Side-chain replacements in a minibinder against a DUF1788 protein

The target was a DUF1788 domain-containing protein from Bacteroidales.

Target sequence: MTIKELDDKLNSPGFQDTENGDLFYNFFIYQYPAEKEYDIRKQIQEFKQNLIRPTNYVDVLTLDLFEEFCNYLNGQKFLKFDSMLQYLLEKEQEQPDTSDKIFSTLERHAHSEKFVKYLHERIVAHITIDDEYRRPYVFIYGIGTMYPYLRANELLAKYEDYNETGRYKIIIFYPGHREQNSFKLFDTLNDHHTYRATLLINE

Starting binder: MDFEERLRYRLRLAKKYNSDITDELIEEFIEIALRFDEDDFEALFRYVKELTEDDEEKREPYMELYAFALSHFTLLERLRNR

This is the structural model for those sequences.
Amino acid sequence: MTIKELDDKLNSPGFQDTENGDLFYNFFIYQYPAEKEYDIRKQIQEFKQNLIRPTNYVDVLTLDLFEEFCNYLNGQKFLKFDSMLQYLLEKEQEQPDTSDKIFSTLERHAHSEKFVKYLHERIVAHITIDDEYRRPYVFIYGIGTMYPYLRANELLAKYEDYNETGRYKIIIFYPGHREQNSFKLFDTLNDHHTYRATLLINE
Amino acid sequence: MDFEERLRYRLRLAKKYNSDITDELIEEFIEIALRFDEDDFEALFRYVKELTEDDEEKREPYMELYAFALSHFTLLERLRNR
Repeated sequence: MTIKELDDKLNSPGFQDTENGDLFYNFFIYQYPAEKEYDIRKQIQEFKQNLIRPTNYVDVLTLDLFEEFCNYLNGQKFLKFDSMLQYLLEKEQEQPDTSDKIFSTLERHAHSEKFVKYLHERIVAHITIDDEYRRPYVFIYGIGTMYPYLRANELLAKYEDYNETGRYKIIIFYPGHREQNSFKLFDTLNDHHTYRATLLINE
Repeated sequence: MDFEERLRYRLRLAKKYNSDITDELIEEFIEIALRFDEDDFEALFRYVKELTEDDEEKREPYMELYAFALSHFTLLERLRNR
């Protein structure tokens, strides 16, 4: 599926209907070559701008996963520091040879129930705004940057308990491709398992 | 500490995730990475992908190192901007 074909799909009334489609799936993956990351990020904003126009009145929530993780960390108080993020910055500057301790802390937080709940709260806050706009779509990107802290399949599995099928569609922009039943991050790194509730938009 | 030394510390961590990663391979990757601007990970990816297109032995290890560098230095960039 080309960018043009994805744009056409996003603008279609049938796809915008969050209760219309597969009974079990509201997670979609759009795979792209990792060298096109800048172009994809630009295109995501163009999709958002096209959809908000009066012909659709669709307001899209866009989530840069890594930015959301940093925002989450910045909201976590830690010891005498104003935030976990500030602690990690100062630790890395003072003692860069503790990189494995910093990594373990980040990995633990990325896998935490609190982080998944933070993401869900962002989605719920978006879709409950009471105005003239419809909010069928959540775009998630920046997956490549979250590796190795958190893999896309792990995120989707953890989010399943919060997922409100029929209220929104999540479109994940993935820098890589599917090979049989697993995804290859950057076309190379095994992302281990495919979450069965996801639909690949482009092959 | 400078970019090269921070990169070296970060990349040594990747040895725990891929046994094909050696200190020699890490130094080869660092030499490549230093050819690019510190924030130009798109260009680094393109070069790593081209370099390893015909080398199956280095393909996964080099991409693992790229991923470890990308995630770490993106974090540091965000910290500097907050």

All structures and binding changes here were computational predictions, with nothing measured in the lab.

1. The first trial was p.Ala67Pro, in binder helix 4, where alanine lay against target Tyr147 and Phe186. Predicted affinity decreased sharply relative to the starting design, which remained the current lead. No reliable bound arrangement emerged. Proline lacks a backbone amide hydrogen and probably distorted this interface helix.

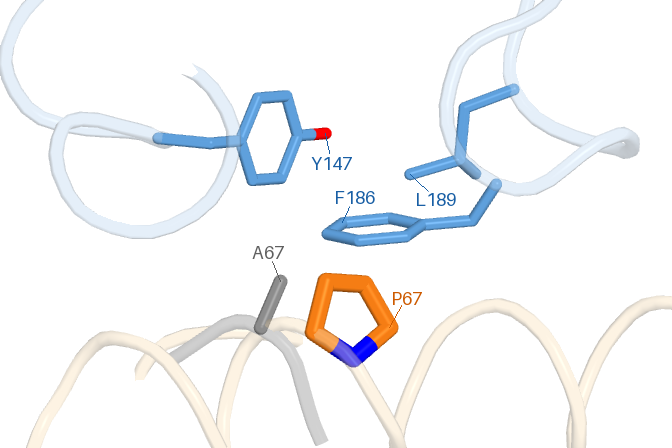
The p.Ala67Pro replacement near target Tyr147, Phe186 and Leu189, with the old side chain gray, the new one orange and target residues blue. Here and below, any dashes link polar atoms that lie close in one sampled model; the text follows the consensus of the predictions, so the two can differ.

2. With p.Met1Ala, the binder's N-terminal residue gave up a long side chain that rested on target Pro96. The variant outperformed the start in silico and became the current lead. Ala1 had no consistent contact, but binder Asp2 and Glu5 now met Pro96. The terminus may have settled better, though salt bridges were lost elsewhere and the cause was unclear.

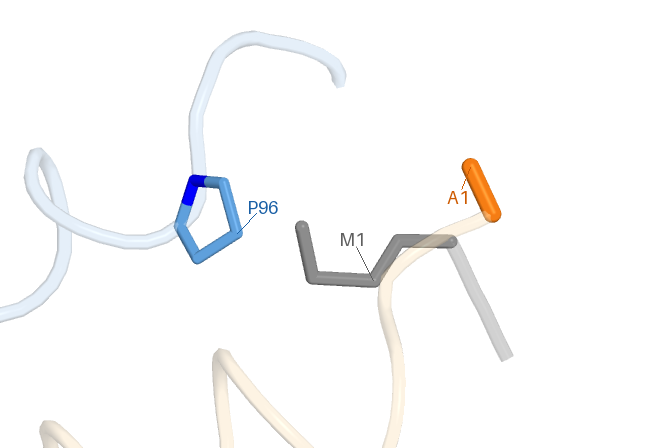
The p.Met1Ala replacement and target Pro96.

3. In binder helix 3, p.Phe45Tyr added a hydroxyl to a ring touching target Ala34, Glu35 and Phe186. Predicted affinity decreased, and the replacement was dropped. Tyrosine kept those neighbors and hydrogen-bonded to the Phe186 backbone. Elsewhere, binder Arg78 approached the like-charged target Arg41 and N-terminal contacts were lost, possibly outweighing the new bond.

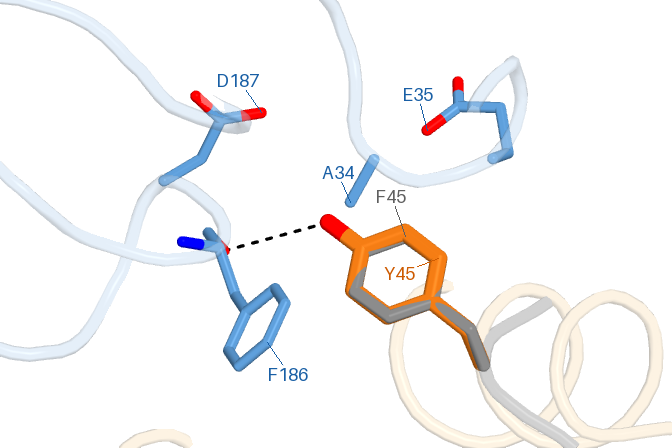
The p.Phe45Tyr replacement with target Ala34, Glu35, Phe186 and Asp187.

4. The combination p.Tyr9Leu/p.Arg10Glu/p.Leu75Phe altered binder helices 1 and 4. Tyr9 had contacted target Pro96 and Asp97, Arg10 had hydrogen-bonded to Tyr149, and Leu75 had touched Phe66 and Leu106. It underperformed the current lead in silico by a wide margin. Phe75 additionally reached target Cys70 and Leu73, but Leu9 only grazed Ser99 and Glu10 found no lasting partner. A weakened helix 1 grip was a plausible cause, especially with a new negative charge near an acidic target region.

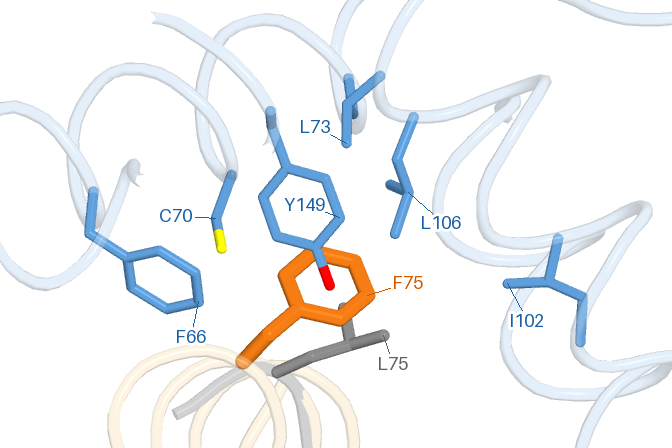
The p.Leu75Phe replacement among target Phe66, Cys70, Leu73, Leu106 and Tyr149.

5. Next came p.Phe45Tyr/p.Phe68His/p.Leu76Gln. Binder Phe45 sat by target Ala34, Glu35 and Phe186, while in helix 4 Phe68 touched target Phe103 and Pro148, and Leu76 touched Glu92. Predicted affinity increased, and all three replacements entered the current lead. Tyr45 again bonded to the Phe186 backbone, His68 retained only Pro148, and Gln76 hydrogen-bonded to Glu92. An amide plausibly suited that carboxylate better than leucine did. Since Tyr45 alone had lowered predicted affinity, the benefit apparently depended on one or both of its companions.

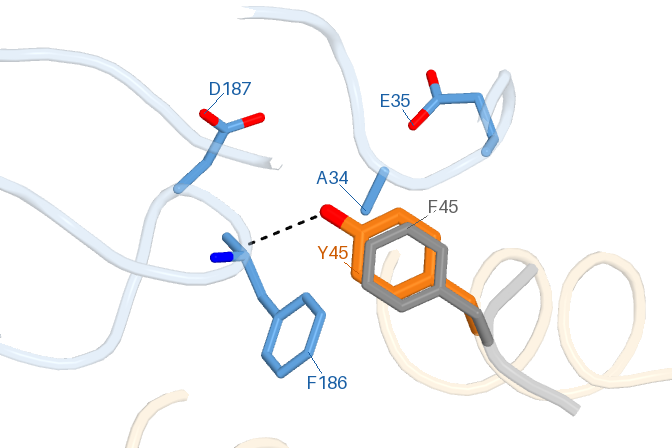
The p.Phe45Tyr replacement beside target Ala34, Glu35, Phe186 and Asp187.

6. In p.Glu24Asp/p.Glu42Val/p.Glu64Met, binder Glu24 in helix 2 had no regular target partner. Glu42 in helix 3 touched target Glu35 and Tyr38, bonding to the latter's backbone, and Glu64 in helix 4 hydrogen-bonded to Tyr147 and touched Leu189. This set underperformed in silico and was discarded. Asp24 stayed out of contact, Val42 kept its neighbors without the bond, and Met64 retained only Leu189. Losing Tyr147 may have contributed, but no replacement was isolated.

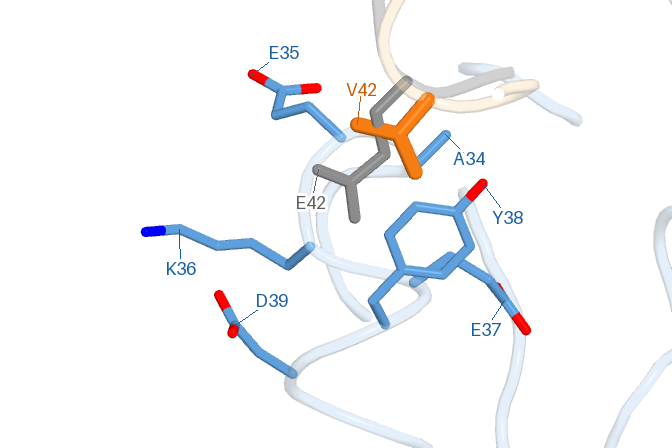
The p.Glu42Val replacement along target Ala34 to Asp39.

7. The set p.Glu42Val/p.Arg78Trp/p.Arg82Asn paired the same valine, by target Glu35 and Tyr38, with changes at the binder's C-terminal end. Arg78 in helix 4 had formed salt bridges with target Asp64 and Glu67 and touched Phe66 and Cys70. Arg82 in the tail had engaged Glu67, Asn71 and Leu85. The variant outperformed the current lead in silico and took its place. Trp78 spread across target Cys70, Asn74, Leu85, Gln86 and Leu89, the Asn82 backbone bonded to Gln86, and Val42 kept its neighbors. Covering this partly hydrophobic patch may have been worth more than exposed salt bridges, although credit belonged to the set.

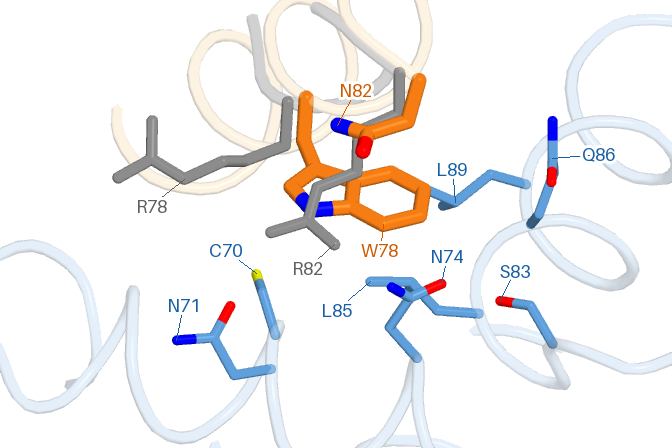
The p.Arg78Trp/p.Arg82Asn replacements with target Cys70, Asn71, Asn74, Leu85, Gln86 and Leu89.

8. The reversion p.His68Phe concerned a binder helix 4 residue touching target Pro148. Predicted affinity was essentially unchanged, so histidine stayed. Phenylalanine regained target Phe103 while binder Arg10 lost it. Either ring seemed adequate, suggesting that histidine was not essential to the earlier gain.

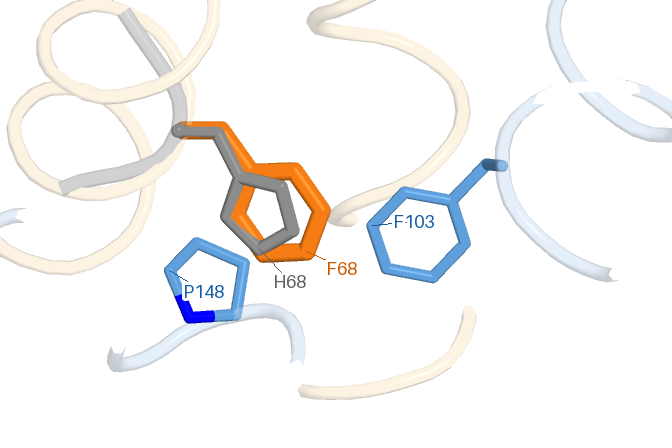
The p.His68Phe replacement with target Phe103 and Pro148.

9. Further along binder helix 4, p.His72Phe changed a residue with no persistent target contact. The variant matched the current lead in silico and was not kept. Phe72 only brushed target Glu92, probably burying too little surface to matter.

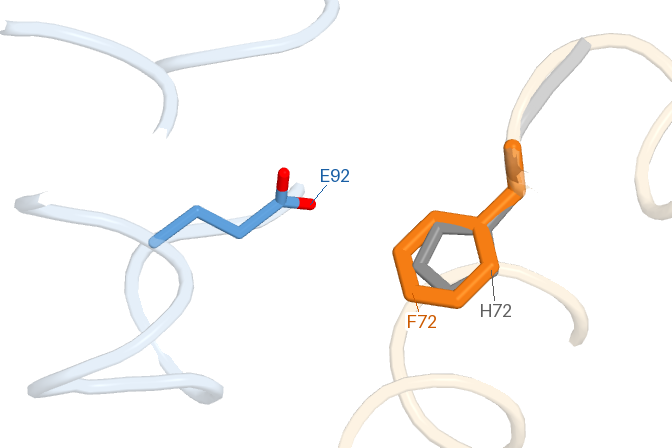
The p.His72Phe replacement and target Glu92.

10. All of p.Leu70Lys/p.His72Phe/p.Thr74Ser fell in binder helix 4. Leu70 touched target Thr145, His72 was unengaged, and Thr74 touched Phe66 and Thr145. Predicted affinity held about level, and the current lead stood. Lys70 hydrogen-bonded to Thr145, Ser74 kept only Phe66, and Phe72 skimmed Glu92. The polar gain may have offset lost packing, which included binder Ser71's contacts with target Phe66 and Pro148.

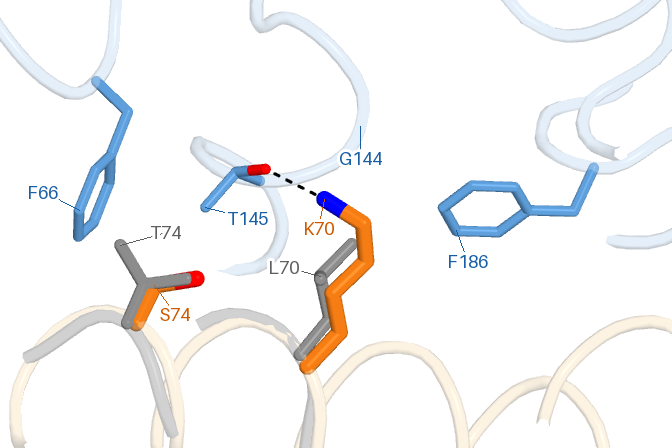
The p.Leu70Lys/p.Thr74Ser replacements near target Phe66, Gly144, Thr145 and Phe186.

11. Three binder helices were changed by p.Leu13Glu/p.Tyr45Arg/p.Glu64Asp. Leu13 had lain against target Asp100 and Phe103, Tyr45 against Ala34, Glu35 and Phe186, and Glu64 had bonded to Tyr147. Predicted affinity decreased. Glu13 bonded to the Asp100 backbone but put two negative charges close together. Arg45 traded the Phe186 backbone bond for one to Ala34 and lost Glu35, while the shorter Asp64 scarcely reached Tyr147 or Leu189. Charge repulsion and loss of the aromatic ring were both plausible costs.

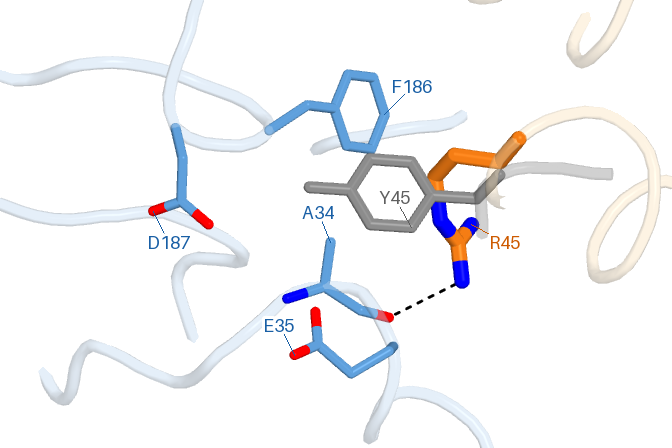
The p.Tyr45Arg replacement with target Ala34, Glu35, Phe186 and Asp187.

12. Before p.Arg10Ser/p.Asp40Asn/p.Tyr45Pro, binder Arg10 touched target Phe103 and bonded to Tyr149, loop residue Asp40 grazed Tyr38, and Tyr45 met Ala34, Glu35 and Phe186. The variant badly underperformed the current lead in silico. Ser10 and Asn40 made no sustained contacts, and Pro45 kept only Ala34. Two separate patches thus lost large side chains, and proline probably also strained helix 3.

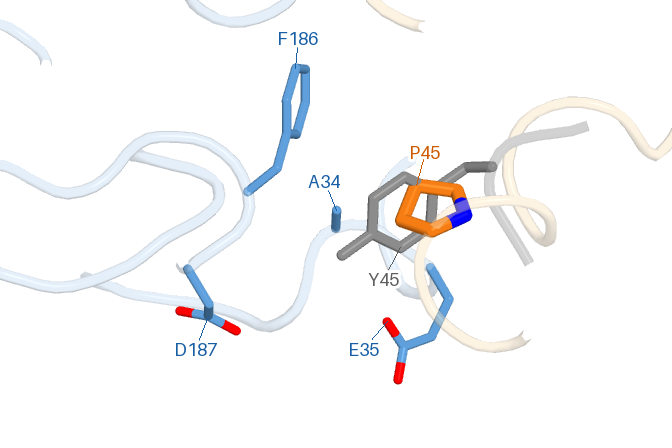
The p.Tyr45Pro replacement by target Ala34, Glu35, Phe186 and Asp187.

13. In binder helix 4, p.Arg59Glu/p.Met63Ile/p.His72Phe replaced an arginine touching target Thr188, a methionine touching Phe186, Thr188 and Leu189, and the unengaged histidine. No clear change in predicted affinity followed, and the set was left behind. Glu59 hydrogen-bonded to Thr188, Ile63 preserved methionine's contacts, and Phe72 again grazed Glu92. The hydroxyl of Thr188 apparently tolerated either charge, and the hydrophobic patch either nonpolar side chain.

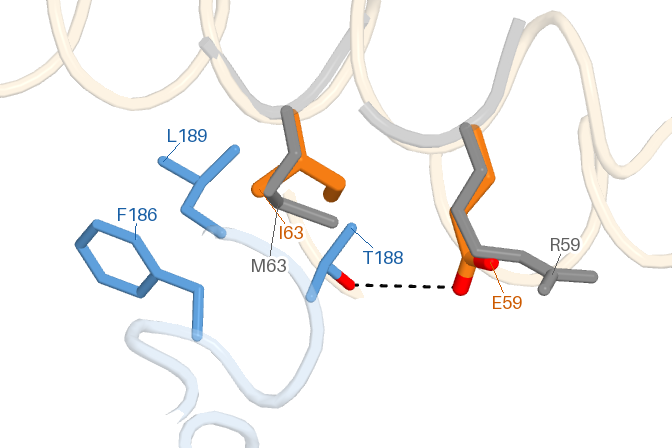
The p.Met63Ile/p.Arg59Glu replacements against target Phe186, Thr188 and Leu189.

14. With p.Leu13Ile/p.Glu64Asp/p.Leu75Met, the binder residues at stake were Leu13 by target Asp100 and Phe103, Glu64 bonded to Tyr147, and Leu75 against Phe66, Leu89 and Tyr149. The variant performed on par in silico, leaving the current lead in place. Ile13 added target Ser99, and flexible Met75 added Leu85 and Leu106, while Asp64 lost the Tyr147 bond. Either that bond was dispensable or the extra packing compensated.

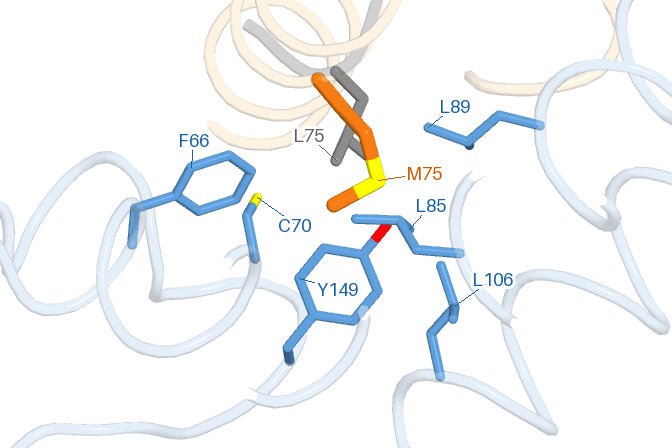
The p.Leu75Met replacement among target Phe66, Cys70, Leu85, Leu89, Leu106 and Tyr149.

15. The combination p.Asp39Gly/p.Leu70Lys/p.Trp78Tyr involved binder loop residue Asp39, whose backbone bonded to target Tyr38, Leu70 beside Thr145, and Trp78 on the patch from Cys70 to Leu89. Predicted affinity decreased. Gly39 kept the backbone bond, and Lys70 bonded to Thr145. Tyr78 bonded to target Asn71 but lost Gln86 and Leu89, and binder Asn82 also let go of Gln86. Lys70 had been tolerated in trial 10, so suspicion fell on the smaller ring or on glycine loosening the loop.

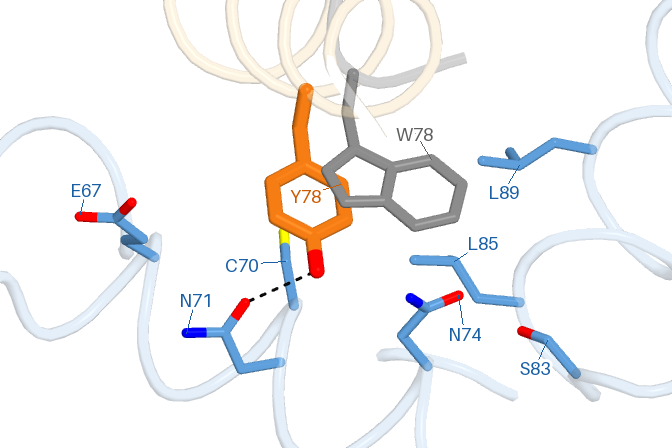
The p.Trp78Tyr replacement near target Cys70, Asn71, Asn74, Leu85 and Leu89.

16. In p.Lys49Met/p.Glu64Asp/p.Ser71Asp, binder Lys49 of helix 3 had formed a salt bridge with target Glu35. In helix 4, Glu64 had bonded to Tyr147 and Ser71 had nestled against Phe66 and Pro148. Predicted affinity decreased steeply. Met49 lost the bridge and only brushed Thr188, Asp64 made marginal contact, and Asp71 kept serine's neighbors while bonding to Tyr149. Both Asp64 and loss of that bridge had been tolerated in other variants, so burying a carboxylate among nonpolar rings at 71 was the likeliest cause, though it was not tested alone.

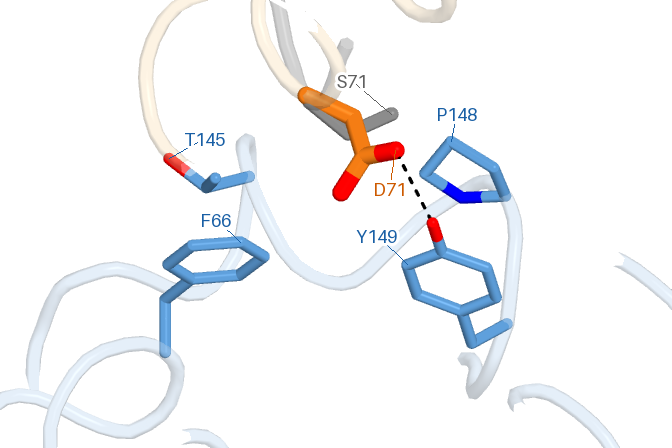
The p.Ser71Asp replacement with target Phe66, Thr145, Pro148 and Tyr149.

17. The set p.Arg10Tyr/p.Leu13Phe/p.Thr74Arg replaced binder Arg10, which engaged target Phe103 and Tyr149, Leu13 by Asp100 and Phe103, and Thr74 by Phe66 and Thr145. It underperformed the current lead in silico. All three new residues kept those partners, and Phe13 added target Ser104. However, Arg74 came close to target Arg41, so repulsion may have contributed.

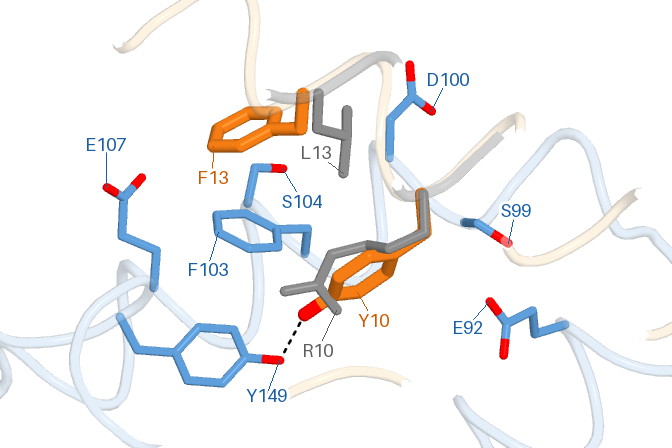
The p.Arg10Tyr/p.Leu13Phe replacements near target Asp100, Phe103, Ser104 and Tyr149.

The best design was that of trial 7, carrying p.Met1Ala/p.Glu42Val/p.Phe45Tyr/p.Phe68His/p.Leu76Gln/p.Arg78Trp/p.Arg82Asn. It far outperformed the start in silico, with a confidently modelled interface.

Final binder: ADFEERLRYRLRLAKKYNSDITDELIEEFIEIALRFDEDDFVALYRYVKELTEDDEEKREPYMELYAHALSHFTLQEWLRNN

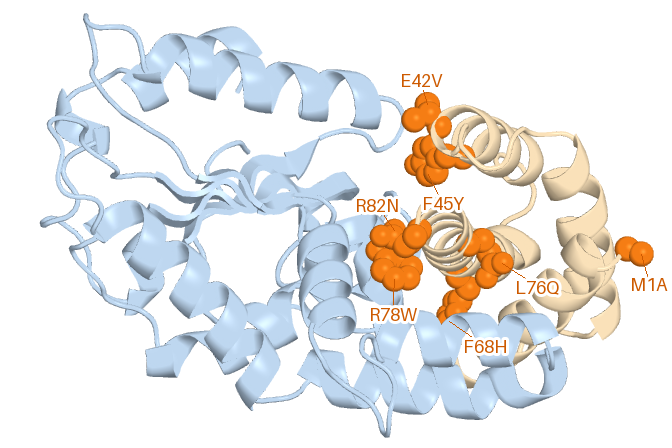
The final complex, with the target pale blue, the binder pale orange and side chains differing from the start as orange spheres.

The predictions favored an unbroken binder helix 4 with largely nonpolar contacts: methionine or isoleucine at 63 and alanine at 67 against target Phe186, small uncharged residues at 71 and 74 and leucine or methionine at 75 around Phe66, and tryptophan at 78 over Leu85 and Leu89. Glu64 reached target Tyr147, though its bond was not always needed. On the flanks, they favored Tyr9, Arg10 and an aliphatic residue at 13 along target Pro96 to Phe103, an aromatic ring at 45 by Phe186, and Lys49 opposite Glu35. Binder positions 59, 68, 70 and 72 looked permissive.

The features to avoid, mostly inferred from combined replacements, were proline in the interface helices, acids at 10, 13 or 71, and a positive charge near target Arg41. An extra hydrogen bond did not by itself guarantee higher predicted affinity.